# Substitutions in a nanobody against a Pedobacter lipocalin-like protein

A glutamate on a loop of the target meets both a tyrosine and an arginine of the binder, marking a site that also spans several strands and an aspartate-rich loop. The target is a lipocalin-like domain-containing protein from Pedobacter, and the binder is a nanobody. All structures and binding effects here are predicted by computation, not measured in a laboratory.

Target sequence: MKKQLTFATMLLLFMAGIATGCKKETGADRSLKKKIEGKWQVSKVETTIEGTAMTTYTGIPTDFFEFRNDDNDQVEVSIGAQRTLGTYATLANDDLNLSLSGKILKSVVNTITDNKFEFTATVEGSSPKEVRKYYLSR

Starting nanobody: EVQLVESGGGVVQPGGSLRLSCVASRIIFRLRLMAWYRQTPGNQRDWLATINRRGFAEYADSVKGRFTVSRDNAKNTVYLQMNSLRPEDTALYYCRDLYRDYWGQGTLVTVSS

Predicted structure:
């Protein structure tokens, strides 16, 4: 770790960034967080449980994710008859973790544009392993 | 190197209380999504509670109403207050940083008469 910091741009940014890093770490430079804030329609969810065929849920007009912009890092999810208020954390590498209804969804962002948000989530602790790909739009 | 160090485990009678602490070093703790888990022999680690950077908490049904997670960002510490303890709460308790998937070494809680 230390020798990587010595030879990497990260070391140079560390030397310069200490003077300014505290003001940026409050979320001001979290570009993923800004890109995902707000409401997204669910177009579909593809679920793969290891050892079985992929299944697809087709979204309906009342299905949504809402990543709240209220400083509480909350996400509201409505899929079918289920409504959940959970939390999310955007990661330094622009990936995403969700805590929803007692499940941790460790997610990799596949696509993020102004009107398309797609991510692949592994349901932590699932056995057999469960992976979901969410296709969101707005 | 990141370290998460749990403490506060011990032996307690049924109906008793314990407060666990997890002190983090070398992370930007105030930004982290933190969680508590427990593990009994022969089983996977079970999720108990998650707390985000603003203090919003979520709990497993098995502990809801009895356990409370909290954090003190000035001390880089997440807490688990455990009340109304039962013999089935006997386990090794871990904290976890969900941002980088770091785990502590655990603190043992034994609930027995």

Residues are numbered sequentially, not by an antibody scheme. Each mutant alters the best nanobody so far, called the reference, and is compared with it. The starting design is the first reference.

## Ile28→Arg and Phe56→Asn

What do Ile28→Arg and Phe56→Asn do to affinity? They are predicted to lower it, and the mutant has no reliable pose. In the reference, Ile28 in CDR1 makes no lasting target contact, while Phe56 in CDR2 rests against the target's Gln74. Losing that ring may matter, but the two effects cannot be separated.

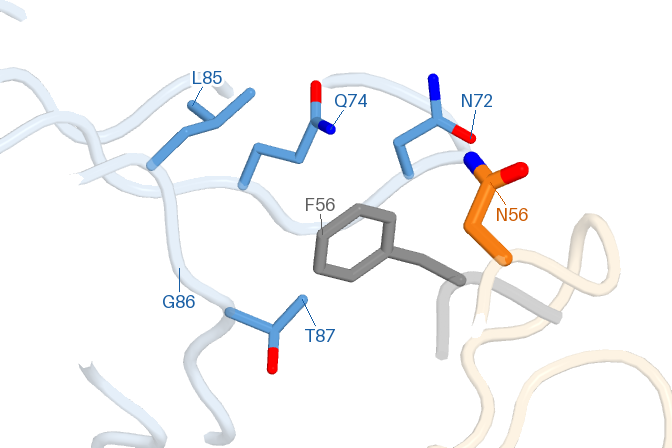
Phe56→Asn near the target's Gln74 and Thr87, with the old side chain gray, the new one orange and target residues blue. Dashes in these pictures mark polar contacts in a single prediction; the text follows the consensus of the predictions, so the two can differ.

## Asn52→Ser

How does the Asn52→Ser mutant compare with the reference? It falls short in predicted affinity, and its placement is uncertain. Asn52 in CDR2 hydrogen-bonds to the backbone of the target's Asn72 and touches its Thr87. Serine can also form hydrogen bonds, but may be too short to make this one.

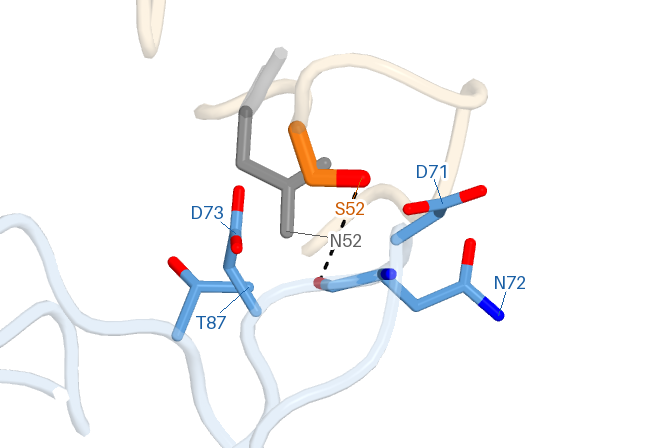
Asn52→Ser with the target's Asp71, Asn72, Asp73 and Thr87.

## Asn52→Tyr and Arg54→Leu

Would Asn52→Tyr with Arg54→Leu leave binding unaffected? No, binding is predicted to drop, and no dependable pose emerges. Both CDR2 residues originally meet the target's Asn72, Asn52 through a backbone hydrogen bond and Arg54 through packing. Greasier replacements may suit this polar loop poorly, though either could be responsible.

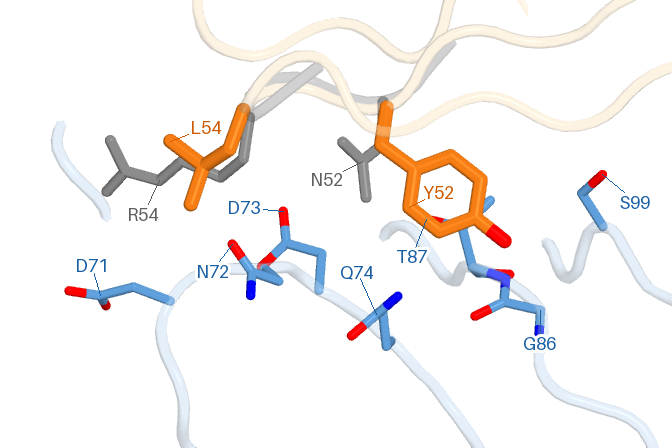
Asn52→Tyr and Arg54→Leu laid onto the earlier pose, near the target's Asn72, Asp73 and Thr87.

## Asp101→Tyr

What does Asp101→Tyr do to affinity? It leaves predicted affinity about unchanged, and the reference stays. Asp101 in CDR3 forms a salt bridge with the target's Lys106 but sits near the like charge of its Glu124. Tyrosine lies against both, in a shifted pose. New packing and relief from repulsion may offset the lost bridge.

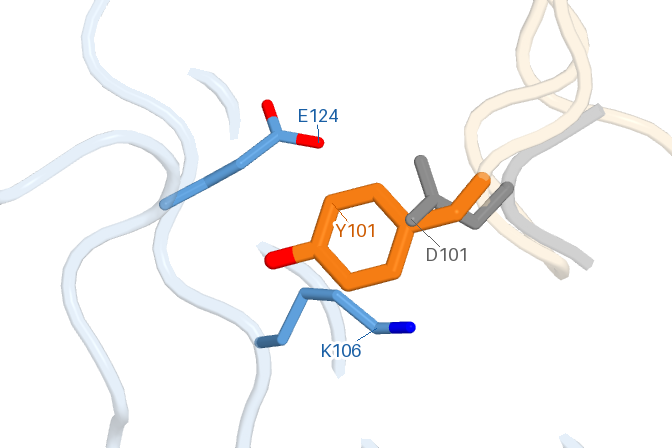
Asp101→Tyr with the target's Lys106 and Glu124.

## Arg30→Ser and Arg53→Ser

How does a mutant with Arg30→Ser and Arg53→Ser compare? Its computed affinity is below the reference's, with its position on the target unresolved. Arg30 in CDR1 has no stable contact to lose. Arg53 in CDR2 forms a salt bridge with the target's Asp73, making it the likelier cause, though the pair cannot establish that.

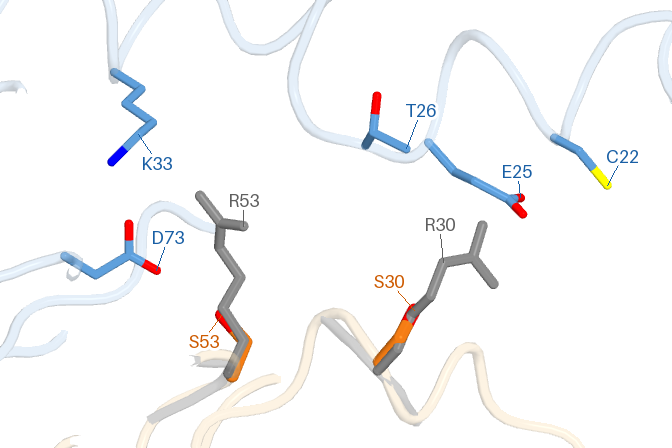
Arg30→Ser and Arg53→Ser laid onto the earlier pose, with the target's Glu25, Thr26, Lys33 and Asp73.

## Arg53→Ser

Is binding indifferent to Arg53→Ser alone? No, it is expected to weaken, again without a trustworthy pose. Serine removes a positive charge near the target's Lys33, but also gives up the packing and salt bridge with Asp73. The attraction apparently outweighs the repulsion.

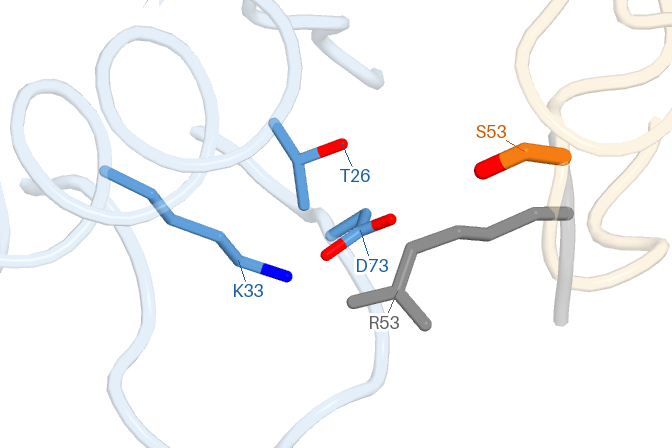
Arg53→Ser with the target's Thr26, Lys33 and Asp73.

## Asn52→Tyr

What does Asn52→Tyr do by itself? It reduces predicted affinity and leaves the pose in doubt. The ring replaces the amide that bonds to the target's Asn72 backbone. Since the smaller serine also does worse, the position probably needs asparagine's particular reach and hydrogen-bonding geometry.

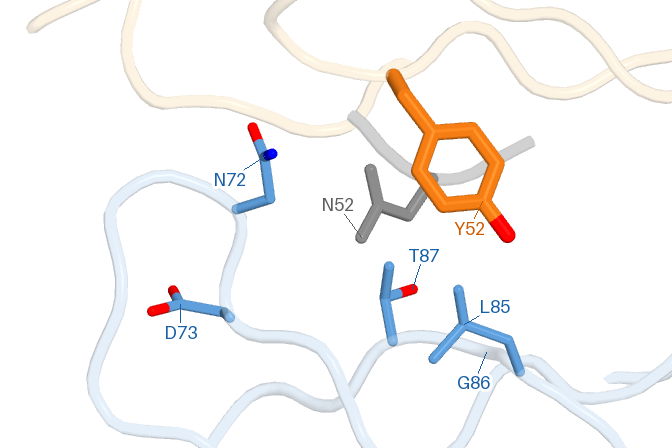
Asn52→Tyr with the target's Asn72, Asp73 and Thr87.

## Phe56→Tyr

How does Phe56→Tyr measure up to the reference? It trails in modelled affinity, with no convincing pose. Tyrosine keeps the ring that lies against the target's Gln74 and adds only a hydroxyl. That group may be awkward to accommodate, but the contacts do not show why.

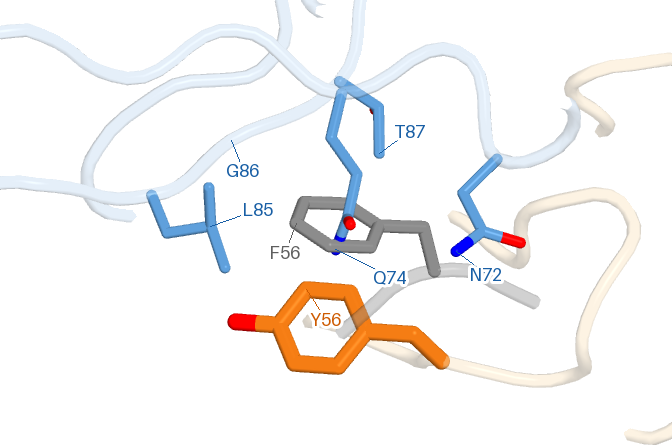
Phe56→Tyr with the target's Asn72, Gln74 and Leu85.

## Glu58→Arg

Would binding be the same after Glu58→Arg? No, it is predicted to fall, and the mutant cannot be placed reliably. Glu58 in CDR2 touches the target's Leu100 and hydrogen-bonds to its Ser99 and the backbone of Ser101 and Gly102. A carboxylate accepts hydrogen bonds, whereas the longer arginine donates them, so it probably cannot serve the same partners.

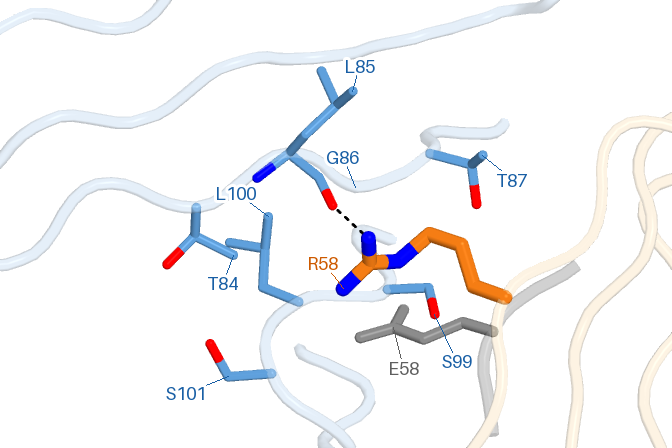
Glu58→Arg with the target's Thr87, Ser99, Leu100 and Ser101.

## Phe56→Leu

What happens to affinity with Phe56→Leu? It declines in the prediction, and the pose is unsettled. Leucine stays nonpolar but lacks the flat face that phenylalanine offers the target's Gln74. Taken with the asparagine and tyrosine mutants, this suggests a preference for an unadorned aromatic ring.

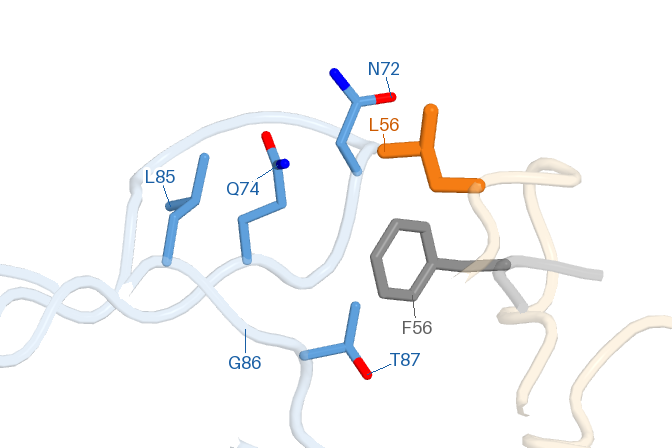
Phe56→Leu with the target's Gln74, Leu85 and Thr87.

## Ile28→Thr and Tyr99→Asn

How does the mutant carrying Ile28→Thr and Tyr99→Asn compare? It far outperforms the reference in predicted affinity and takes its place, so both substitutions carry forward. The binder's Tyr99 in CDR3 only grazes the target's Thr90, Leu91, Ala92 and Asn97. Asparagine instead hydrogen-bonds to the Thr90 backbone, and the binder's Asp101 gains a hydrogen bond to Asn97.

Position 28 makes no lasting contact before or after. A compact amide fitting against the target's strand is therefore a plausible explanation, but neither substitution is tested alone.

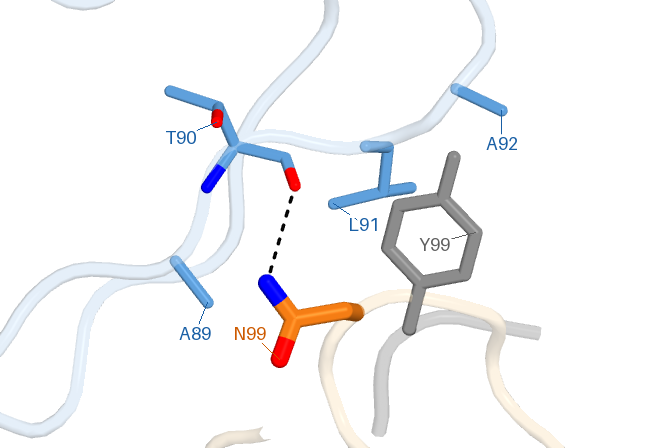
Tyr99→Asn with the target's Ala89, Thr90, Leu91 and Ala92.

## Leu33→Val

Does Leu33→Val leave binding as it is? No, predicted binding rises, and this mutant becomes the reference. Leu33 in CDR1 rests on the target's Thr87 and Ala89; valine keeps these contacts and adds Asp73. The binder's Thr50 gains packing on the target's Ser99, while its Leu98 loses contact with Ile104. The shorter side chain may let the surfaces settle together more closely here.

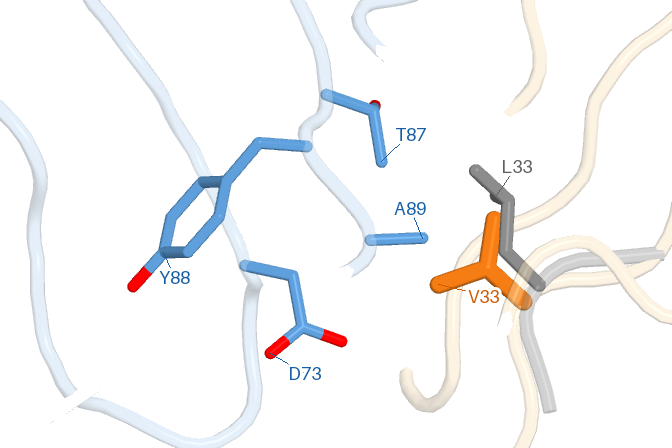
Leu33→Val with the target's Asp73, Thr87, Tyr88 and Ala89.

## Arg53→Leu and Glu58→His

What do Arg53→Leu and Glu58→His do to affinity? They lower it sharply in the prediction. In the current reference, Arg53 forms salt bridges with the target's Asp71 and Asp73 and hydrogen-bonds to the Asp70 backbone. Leucine merely brushes Asp71 and Asp73. The binder's Val33 also loses contact with Asp73, and its Arg100 with Ala92.

Histidine preserves a hydrogen bond to the target's Ser99 and adds one to its backbone, along with packing on Gly86 and Ser99. The loss of Arg53's charge thus looks the likelier cause, consistent with Arg53→Ser, but histidine's share is unknown.

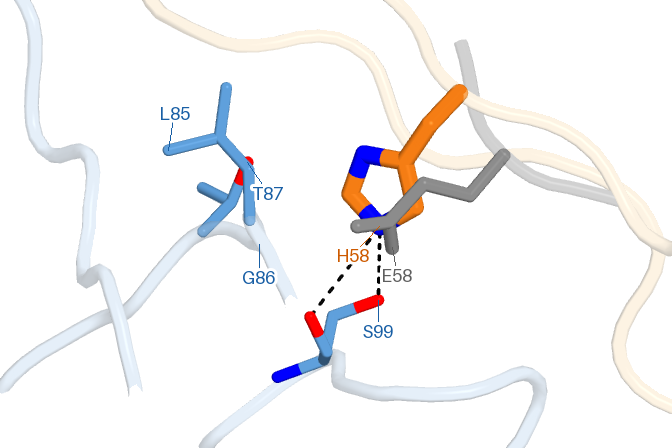
Glu58→His with the target's Leu85, Gly86, Thr87 and Ser99.

## Phe29→Ser

How does Phe29→Ser fare against the reference? It comes out ahead in computed affinity and is carried forward. Neither side chain at this CDR1 position holds a contact with the target, yet the neighboring Arg30 and Arg32 gain salt bridges to the target's Asp71. Arg32 also approaches the like charge of Lys33, while the binder's Arg53 moves away from it and loses its bonds to Asp70 and Asp73. The benefit seems indirect: removing the ring may let CDR1 turn its arginines toward the acidic loop.

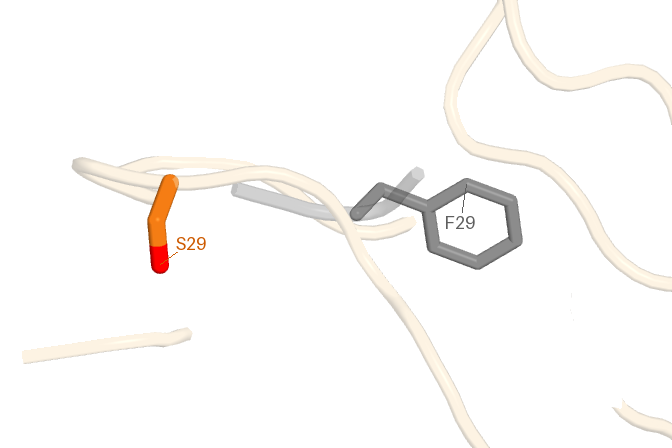
Phe29→Ser with the old binder laid onto the new pose, where no target residue is near enough to be drawn.

## Glu58→Lys

Is it true that Glu58→Lys would leave binding unaffected? No, a large drop is predicted. Glu58 now hydrogen-bonds to the target's Thr87 and Ser99, whereas lysine only skims Leu85. The binder's Arg30 and Arg32 lose their bridges to Asp71, and Arg53 returns to Asp73 and the vicinity of Lys33. A new contact between the binder's Gln44 and the target's Gly125 does not compensate. As with arginine, a long positive side chain seems unable to replace the hydrogen-bond acceptor.

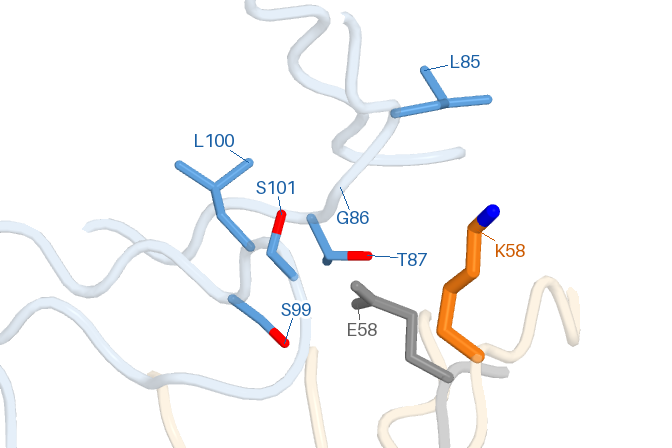
Glu58→Lys with the target's Leu85, Thr87 and Ser99.

## What this target wants from a binder

The best design combines Ile28→Thr, Phe29→Ser, Leu33→Val and Tyr99→Asn. Its interface is modelled with confidence, and it is predicted to bind far better than the starting nanobody.

Final nanobody: EVQLVESGGGVVQPGGSLRLSCVASRITSRLRVMAWYRQTPGNQRDWLATINRRGFAEYADSVKGRFTVSRDNAKNTVYLQMNSLRPEDTALYYCRDLNRDYWGQGTLVTVSS

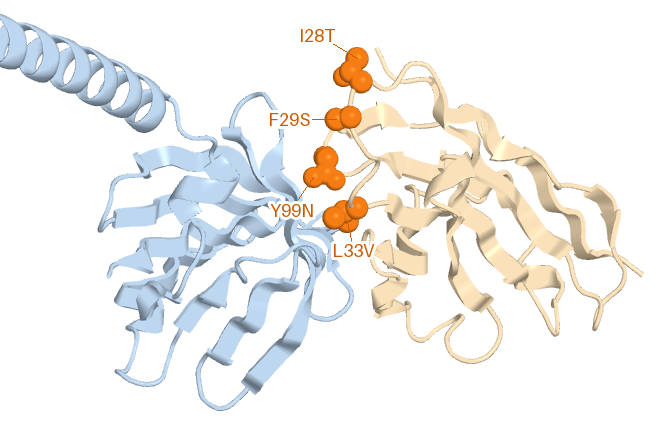
The final complex, with the target pale blue, the binder pale orange and side chains that differ from the start as orange spheres.

At the target's acidic loop, the predictions favor arginines at binder positions 30, 32 and 53, with Asn52 bonding to the Asn72 backbone. Across the strands they favor compact Val33 over Thr87 and Ala89, Glu58 bonding to Thr87 and Ser99, and, as part of a paired change, an asparagine at binder position 99 reaching the Thr90 backbone. Away from direct contact, serine is preferred to phenylalanine at 29.

The binder's Tyr37 and Arg96 hold the target's Glu124, and its Trp47 covers Gly102 and Ile104, though none of these is varied. Asp101 pairs with the target's Lys106, and tyrosine does about as well there in the starting design.

The predictions argue against a positive side chain at 58, an uncharged one at 53, and serine or tyrosine at 52. They also favor keeping Phe56, although its replacements are tested only in the starting design and it shows no steady contact in the final complex.